# A minibinder for the replicative DNA helicase of Aequoribacter fuscus

The target is the replicative DNA helicase of Aequoribacter fuscus, or possibly one domain of it.

Target sequence: MFDEKLLAQIKRDTDMWQSPWHGLKHWSRVMVNGLSLAPETGADVDIIPYFALLHDCCRHDEYEDPLHGPRAASYAKKHRHLIQLDDYQFYLLIRACAGHTHALPGCRASFNDTIATCWDADRLDIGRVGLIVDERYLFTRAAKNRVFDLI

Starting binder sequence: QKIRIVDDDGDKELSLEEFMERFGFDDSKDKDAPEEAKEVFKELGGGDKKELDKNKALEVLGILIFLYYDDDDDDDWEQEAKDEIENVYKQ

Computed backbone of the complex, before any changes:
């Protein structure tokens, strides 16, 4: 379940929650995916719902918006008071948001289990735009195994 | 990798060396910024021999500006990043 105060703030600030591709339904599936992966990856389950809610909330475009990750991180910093995380957890959240769009496996940030899990949680939902999950772009073994089992 | 060779660009992609030269974070900011810039460039698929297109370079710069600038820099960071990238990719 998403934090109600933060969700209400997002709904006041943008209509993106209504998007069929990058809105609330997507955010909910990302949260479910991430919480499903966390027992295997060791990700911080307190961070995952915030990432799911925030990562796409500041999109200006449904297709190409290269700064929406950094914009989501900036939005989270502006609303820090609504986010019940300690400073290290918050750093992981904003780093996961900032780089979530194009990071590739092997990058240093993905060595953190929480960041990697957040990114995989998002990428496992690519079917919503008509694409097929490509396991080469997944970071965790847990997520790759889920794709292999579906194939 | 030493960064003094600037290929005056006629193309649409930016090398790590060109990126560091044009957007490198000097010693007046954070001693770790140059290494983090390299890591974020690599994060989006750039590297020693792999260049980035304009949109990916913009994403790298946006990440770095956000992560390394204080609250005052947050006022126009997005437009600042777009302006800097446009200067580099101007043809």
């Amino acid at each position: 379940m998403f934090d109600e105060k933060l969700l209400a703030q997002i709904k006041r600030d943008t209509d993106m929650w209504q998007s069929p591709w990058h809105g609330l339904k997507h955010w909910s599936r990302v949260m479910v995916n991430g919480l499903s992966l966390a027992p295997e990856t060791g990700a911080d389950v307190d961070i995952i719902p915030y990432f799911a809610l925030l990562h796409d909330c500041c999109r200006h475009d449904e297709y190409e918006d290269p700064l929406h990750g950094p914009r989501a991180a900036s939005y989270a910093k502006k609303h820090r008071h609504l986010i019940q995380l300690d400073d290290y957890q918050f750093y992981l959240l904003i780093r996961a948001c900032a780089g979530h769009t194009h990071a590739l496996p092997g990058c240093r940030a993905s060595f953190n289990d929480t960041i990697a899990t957040c990114w995989d949680a998002d990428r496992l939902d690519i079917g919503r735009v008509g694409l097929i999950v490509d396991e080469r772009y997944l970071f965790t073994r847990a997520a790759k195994n889920r794709v292999f089992d579906l194939i | 990798q030493k960064i003094r060779i600037v290929d005056d660009d006629g193309d649409k992609e930016l090398s790590l060396e060109e990126f560091m030269e044009r957007f490198g974070f000097d010693d007046s900011k954070d001693k770790d910024a140059p290494e983090e810039a390299k890591e974020v460039f690599k994060e989006l698929g750039g590297g020693d021999k792999k260049e980035l297109d304009k949109n990916k370079a913009l994403e790298v710069l946006g990440i770095l500006i956000f992560l390394y600038y204080d609250d005052d820099d947050d006022d126009d960071w997005e437009q600042e990043a777009k302006d800097e990238i446009e200067n580099v990719y101007k043809q």

All structures and all shifts in binding described here come from computation, and none has been checked by experiment.

## Binder helices 2 and 3

The first mutant changes Glu43 to Trp in binder helix 2. The starting design has no reliable placement on the target, so the glutamate has no contacts to assign. Predicted binding is weaker, and the start remains the incumbent. The mutant cannot be placed reliably either, which leaves no structural explanation.

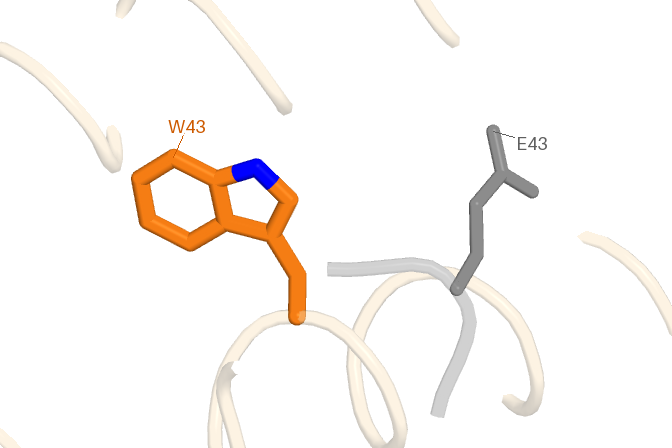
Glu43 to Trp, with the old binder laid onto the new pose and no target residue near enough to draw; close-ups show old side chains in gray, new ones in orange and target residues in blue. Dashes in these pictures mark polar contacts in a single prediction; some don't hold up in repeat predictions, and the text doesn't count them.

Next comes Phe66 to Val in binder helix 3, again at a residue with no assignable partners. Computed binding goes up sharply, and this mutant becomes the incumbent. The binder now has a well-defined pose, with Val66 against the target's Pro70, Ala73 and Ser74 and a backbone hydrogen bond to its Lys77. These small target side chains probably let the helices approach closely, leaving room for valine but not for a phenyl ring.

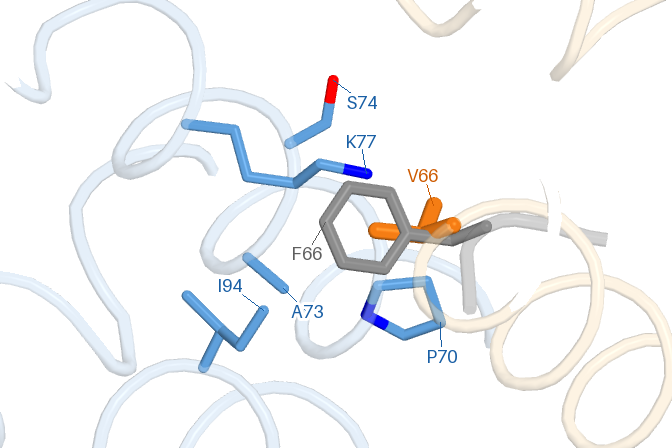
Phe66 to Val, beside target Pro70, Ala73, Ser74, Lys77 and Ile94.

## Around the target's His102, Arg95 and Pro70

Gly45 to Glu, in a binder loop, is paired with Glu59 to Tyr in helix 3. The glycine only grazes target Leu104, while Glu59 lies against target Pro66 and His102 and hydrogen-bonds to the histidine. The pair scores below the incumbent. Glu45 finds no lasting partner. Tyr59 rests on target Gly99 and His102, bonding to the Gly99 backbone instead of the histidine, and binder Glu39 gains a hydrogen bond to the target's Arg108 backbone. The lost histidine bond may matter, but either change could be responsible.

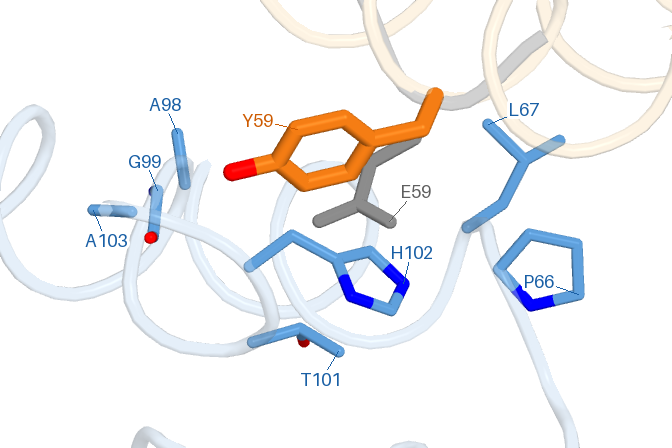
Glu59 to Tyr, among target Pro66, Leu67, Ala98, Gly99 and His102.

Another mutant combines Glu43 to Leu with Leu67 to Asp. In the incumbent, Glu43 forms a salt bridge with target Arg95, packs against Ala103 and Cys107, and shares a backbone hydrogen bond with Leu104. Binder Leu67, in helix 3, leans on the same arginine. Predicted binding is far weaker. No dependable pose survives. Removing a charge pair and putting a carboxylate into a packing position are both plausible causes.

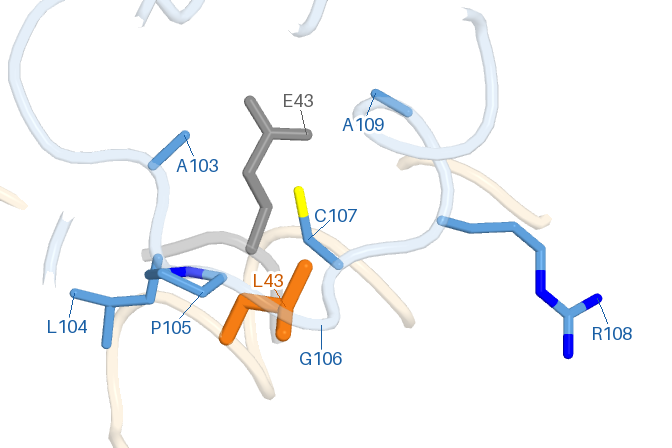
Glu43 to Leu, laid onto the earlier design's pose near target Ala103, Leu104, Cys107 and Arg108.

Glu36 to Pro alters a helix 2 residue that makes no consistent contact with the target. Computed binding goes down steeply, and the pose is again unresolved. Proline lacks the amide hydrogen that helical bonding needs, so it probably distorts the helix carrying binder Glu39 and Glu43.

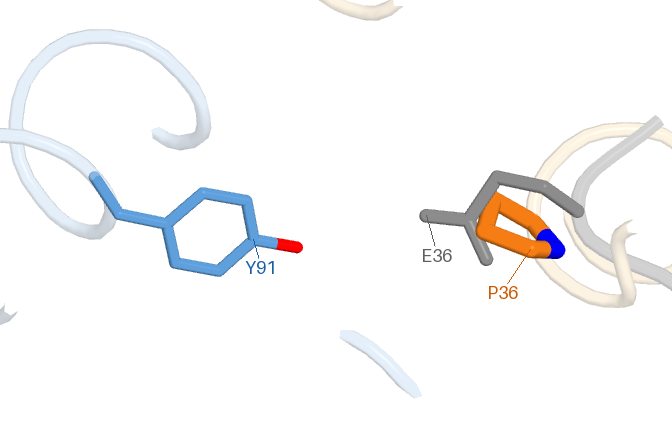
Glu36 to Pro, laid onto the earlier design's pose near target Tyr91.

Val66 to Ala comes with Glu78 to Thr in binder helix 4. The valine covers target Pro70, Ala73 and Ser74, and the glutamate touches target Leu67 and forms a salt bridge with Arg71. This mutant is far inferior by the score. Ala66 keeps target Pro70 and the backbone bond to Lys77 but no longer reaches Ala73 or Ser74. Thr78 holds nothing steadily, and binder Trp77 and Lys82 come away from target Leu67. Alanine may underfill the site that phenylalanine seems to crowd, although the lost salt bridge could matter as much.

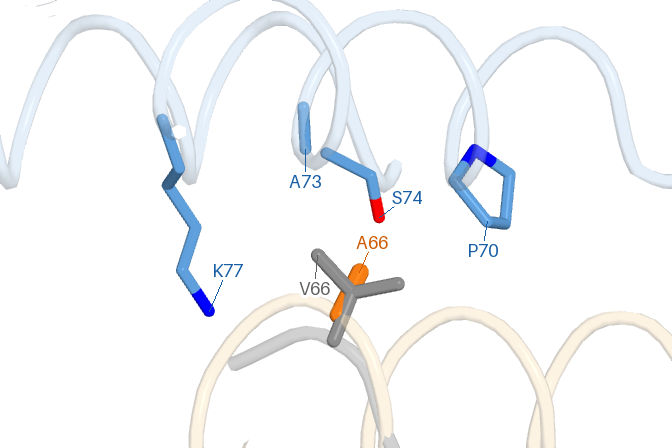
Val66 to Ala, facing target Pro70, Ala73, Ser74 and Lys77.

Glu59 to Phe revisits, on its own, the residue that touches target Pro66 and hydrogen-bonds to His102. The mutant scores far below the incumbent. The ring meets target Pro70, Gly99 and His102, but cannot replace the carboxylate's hydrogen bond. Binder Lys56 also leaves His102, and Glu43 loses its contacts with target Ala103 and Leu104. As with tyrosine, aromatic packing seems a poor exchange for the bond to the histidine.

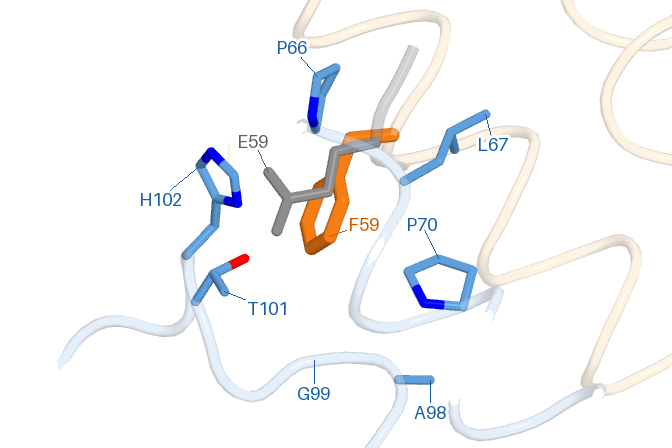
Glu59 to Phe, near target Pro66, Pro70, Gly99 and His102.

## Along the target's Leu67 and its His102 to Arg108 stretch

Glu39 to Trp replaces a helix 2 side chain that rests against target Arg108. Computed binding goes down. Tryptophan still lies on the arginine, but binder Glu43 loses target Ala103 and Leu104, and binder Lys56 loses His102. The bulky ring may nudge the binder away from this loop, and it removes a negative charge beside a positive one.

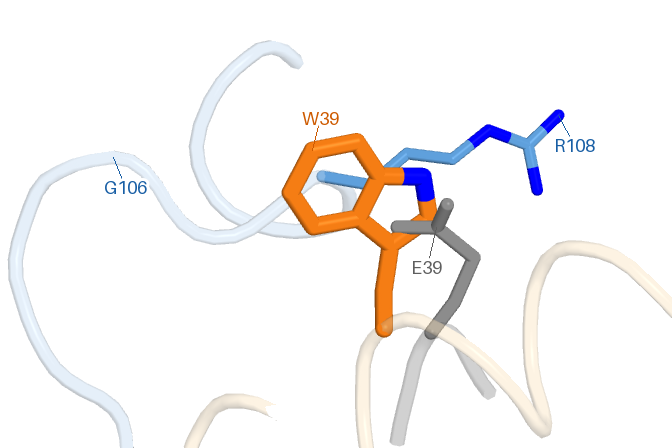
Glu39 to Trp, next to target Gly106 and Arg108.

In helix 3, Leu58 to His changes a residue packed against target Leu67. Predicted binding is weaker. Histidine retains that contact, while binder Lys56 slips off target His102. A polar imidazole is probably a poorer neighbor for leucine than another aliphatic side chain.

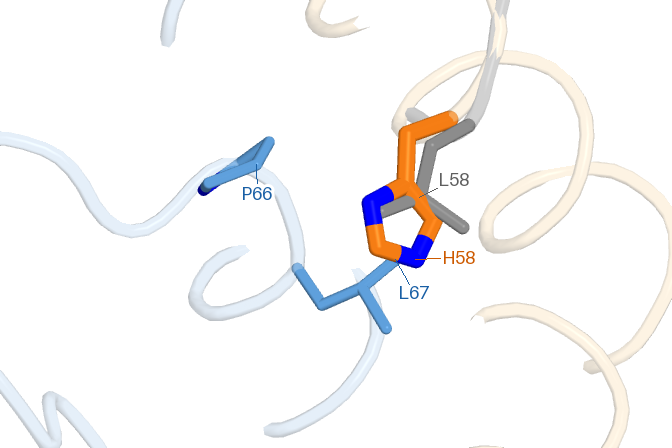
Leu58 to His, alongside target Pro66 and Leu67.

Glu43 to Tyr is a single change at the residue that bridges to target Arg95 and holds the Leu104 backbone. It proves much inferior by the score. Tyrosine packs against target Leu104 and Cys107, but the salt bridge, the backbone bond and the Ala103 contact are gone, as is binder Lys56's contact with His102. The site appears to need glutamate's charge and fit more than extra surface.

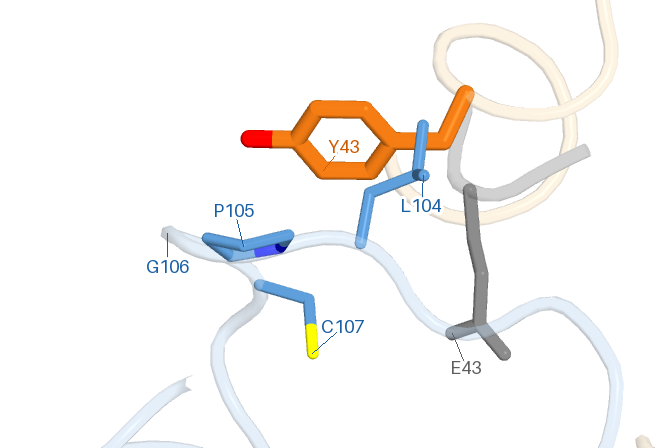
Glu43 to Tyr, with the old binder laid onto the new pose, beside target Leu104, Pro105, Gly106 and Cys107.

Ile63 to Phe enlarges a helix 3 residue that sits on target Ala98. The result scores below the incumbent. Phenylalanine reaches target Arg95, Gly99 and His102 as well as Ala98, yet binder Glu43 loses its backbone bond to Leu104 and Lys56 loses His102. The ring may act as a wedge, making local contacts at the expense of its neighbors.

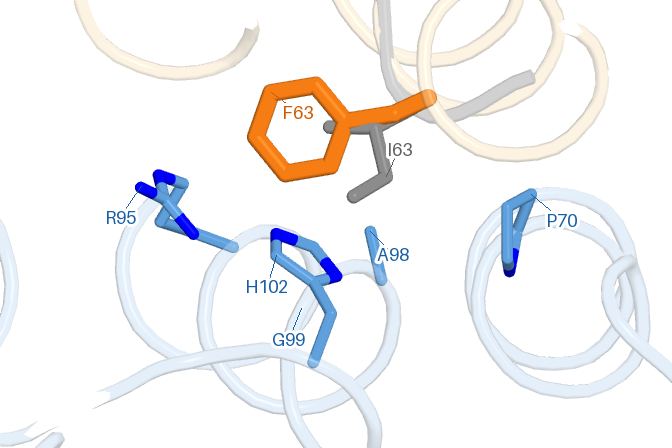
Ile63 to Phe, surrounded by target Pro70, Arg95, Ala98, Gly99 and His102.

Gly62 to Leu adds a side chain where helix 3 only brushes target Leu67 and Pro70. Computed binding goes down a long way. Leucine packs on both, and binder Glu78 gains packing against target Arg71. However, binder Asn55 loses a hydrogen bond to target Glu64, Glu59 leaves target Pro66, and Trp77 leaves target Leu67. Glycine's lack of a side chain is probably what allows the surfaces to close here.

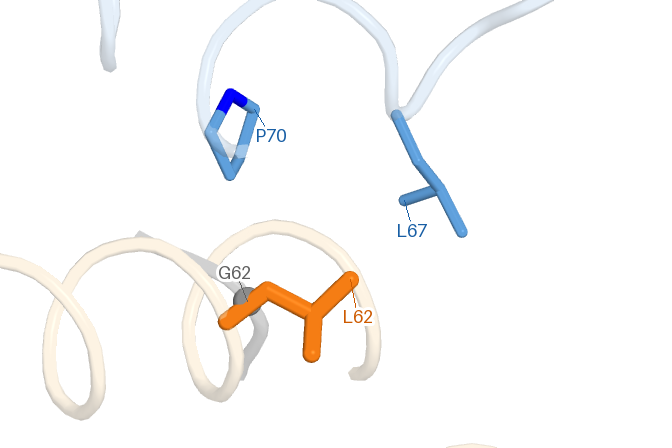
Gly62 to Leu, opposite target Leu67 and Pro70.

Glu43 to Asn and Glu59 to Met together replace the binder's salt-bridge partner for target Arg95 and its hydrogen-bond partner for His102. Predicted binding is much weaker. Asn43 merely skims target Leu104 and Cys107. Met59 preserves the packing on target Pro66 and His102 without the hydrogen bond, and binder Lys56 loses the histidine too. The blame cannot be divided, but the result fits a need for both carboxylates.

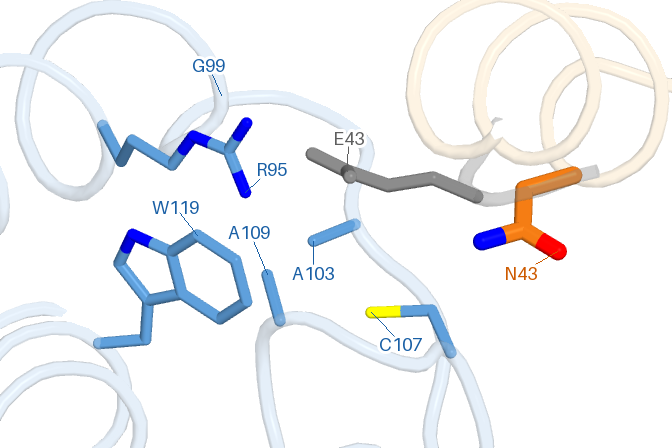
Glu43 to Asn, with target Arg95, Ala103, Cys107 and Trp119.

## The binder's loops and helix 2

Glu36 to His in helix 2 is combined with Asp70 to Leu in a binder loop. Neither original residue holds a steady target contact. The mutant is superior by the score, and both changes enter the incumbent. His36 still has no regular partner, and Leu70 only lightly touches target Ser74 and Lys77. Such sparse contacts do not explain the gain or show which change supplies it. Unlike proline, histidine can at least maintain helical hydrogen bonding at position 36.

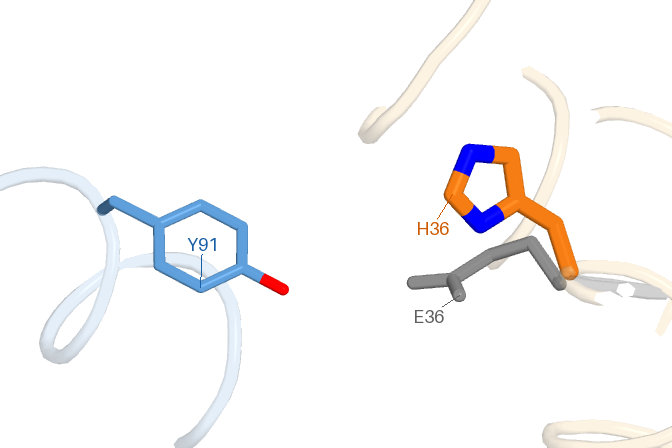
Glu36 to His, near target Tyr91.

Arg4 to Lys exchanges one positive side chain for another at a binder loop position with no persistent target contact. Computed binding goes up, and Lys4 is carried forward. The lysine has no stable target partner either, so the contacts offer no reason.

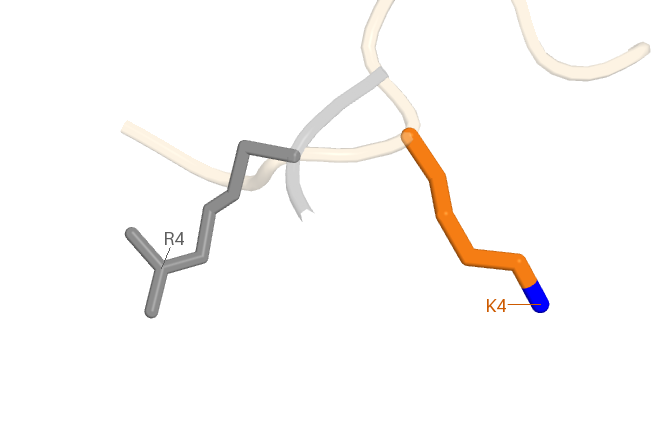
Arg4 to Lys, with no target residue close enough to draw.

Glu39 to Asp and Glu43 to Ser shorten two helix 2 side chains. In the current incumbent both form salt bridges with target Arg95; Glu39 also lies against Arg108, and Glu43 against Ala103 and Cys107. The mutant scores far below the incumbent. Asp39 pairs with target Arg108 instead, while Ser43 keeps the Leu104 backbone bond and the Cys107 contact. Binder Lys56 loses target His102. Neither new residue reaches Arg95, a likely cause of the drop, though their separate effects are unknown.

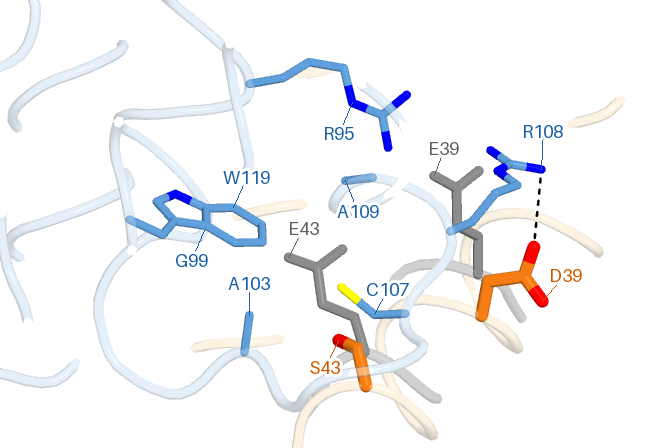
Glu43 to Ser and Glu39 to Asp, near target Arg95, Ala103, Cys107 and Arg108.

## The whole interface

The best design overall carries Phe66 to Val, Glu36 to His, Asp70 to Leu and Arg4 to Lys. Its predicted binding is far stronger than that of the start, and its interface is modelled with confidence.

Final binder sequence: QKIKIVDDDGDKELSLEEFMERFGFDDSKDKDAPEHAKEVFKELGGGDKKELDKNKALEVLGILIVLYYLDDDDDDWEQEAKDEIENVYKQ

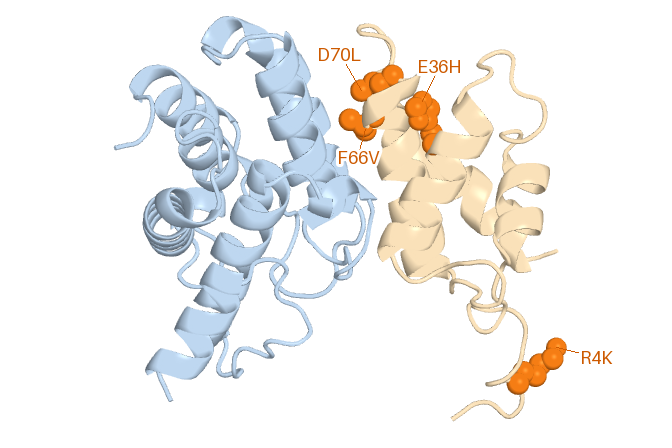
The final complex, with the target in pale blue, the binder in pale orange and side chains that differ from the start as orange spheres.

The predictions favor a compact, largely nonpolar face on binder helix 3. Val66 fits against target Pro70, Ala73 and Ser74, Ile63 against Pro70 and Ala98, and Leu67 against Ile94, Arg95 and Ala98. Gly62 leaves room for close approach. The target's own Leu67 is covered by binder Leu58, Trp77, Glu78 and Lys82.

Around this face, they favor acidic side chains long enough to reach their partners. Binder Glu39 and Glu43 pair with target Arg95, and Glu59 hydrogen-bonds to His102, which binder Leu44 and Lys56 also touch. Positions 43 and 59 have the most support, since every mutant altering them scores lower. The model also pairs binder Glu35 with target Arg108, Glu78 with Arg71, Asp75 with Lys78 and Tyr68 with Tyr91, though none is tested alone.

The predictions disfavor aromatic rings at binder positions 39, 43, 59, 63 and 66, leucine at 62, histidine at 58 and proline at 36. Added contacts at one residue repeatedly come with losses elsewhere, so the favored side chains are those that fit while preserving the salt bridges and the hold on the target's His102 to Leu104 loop.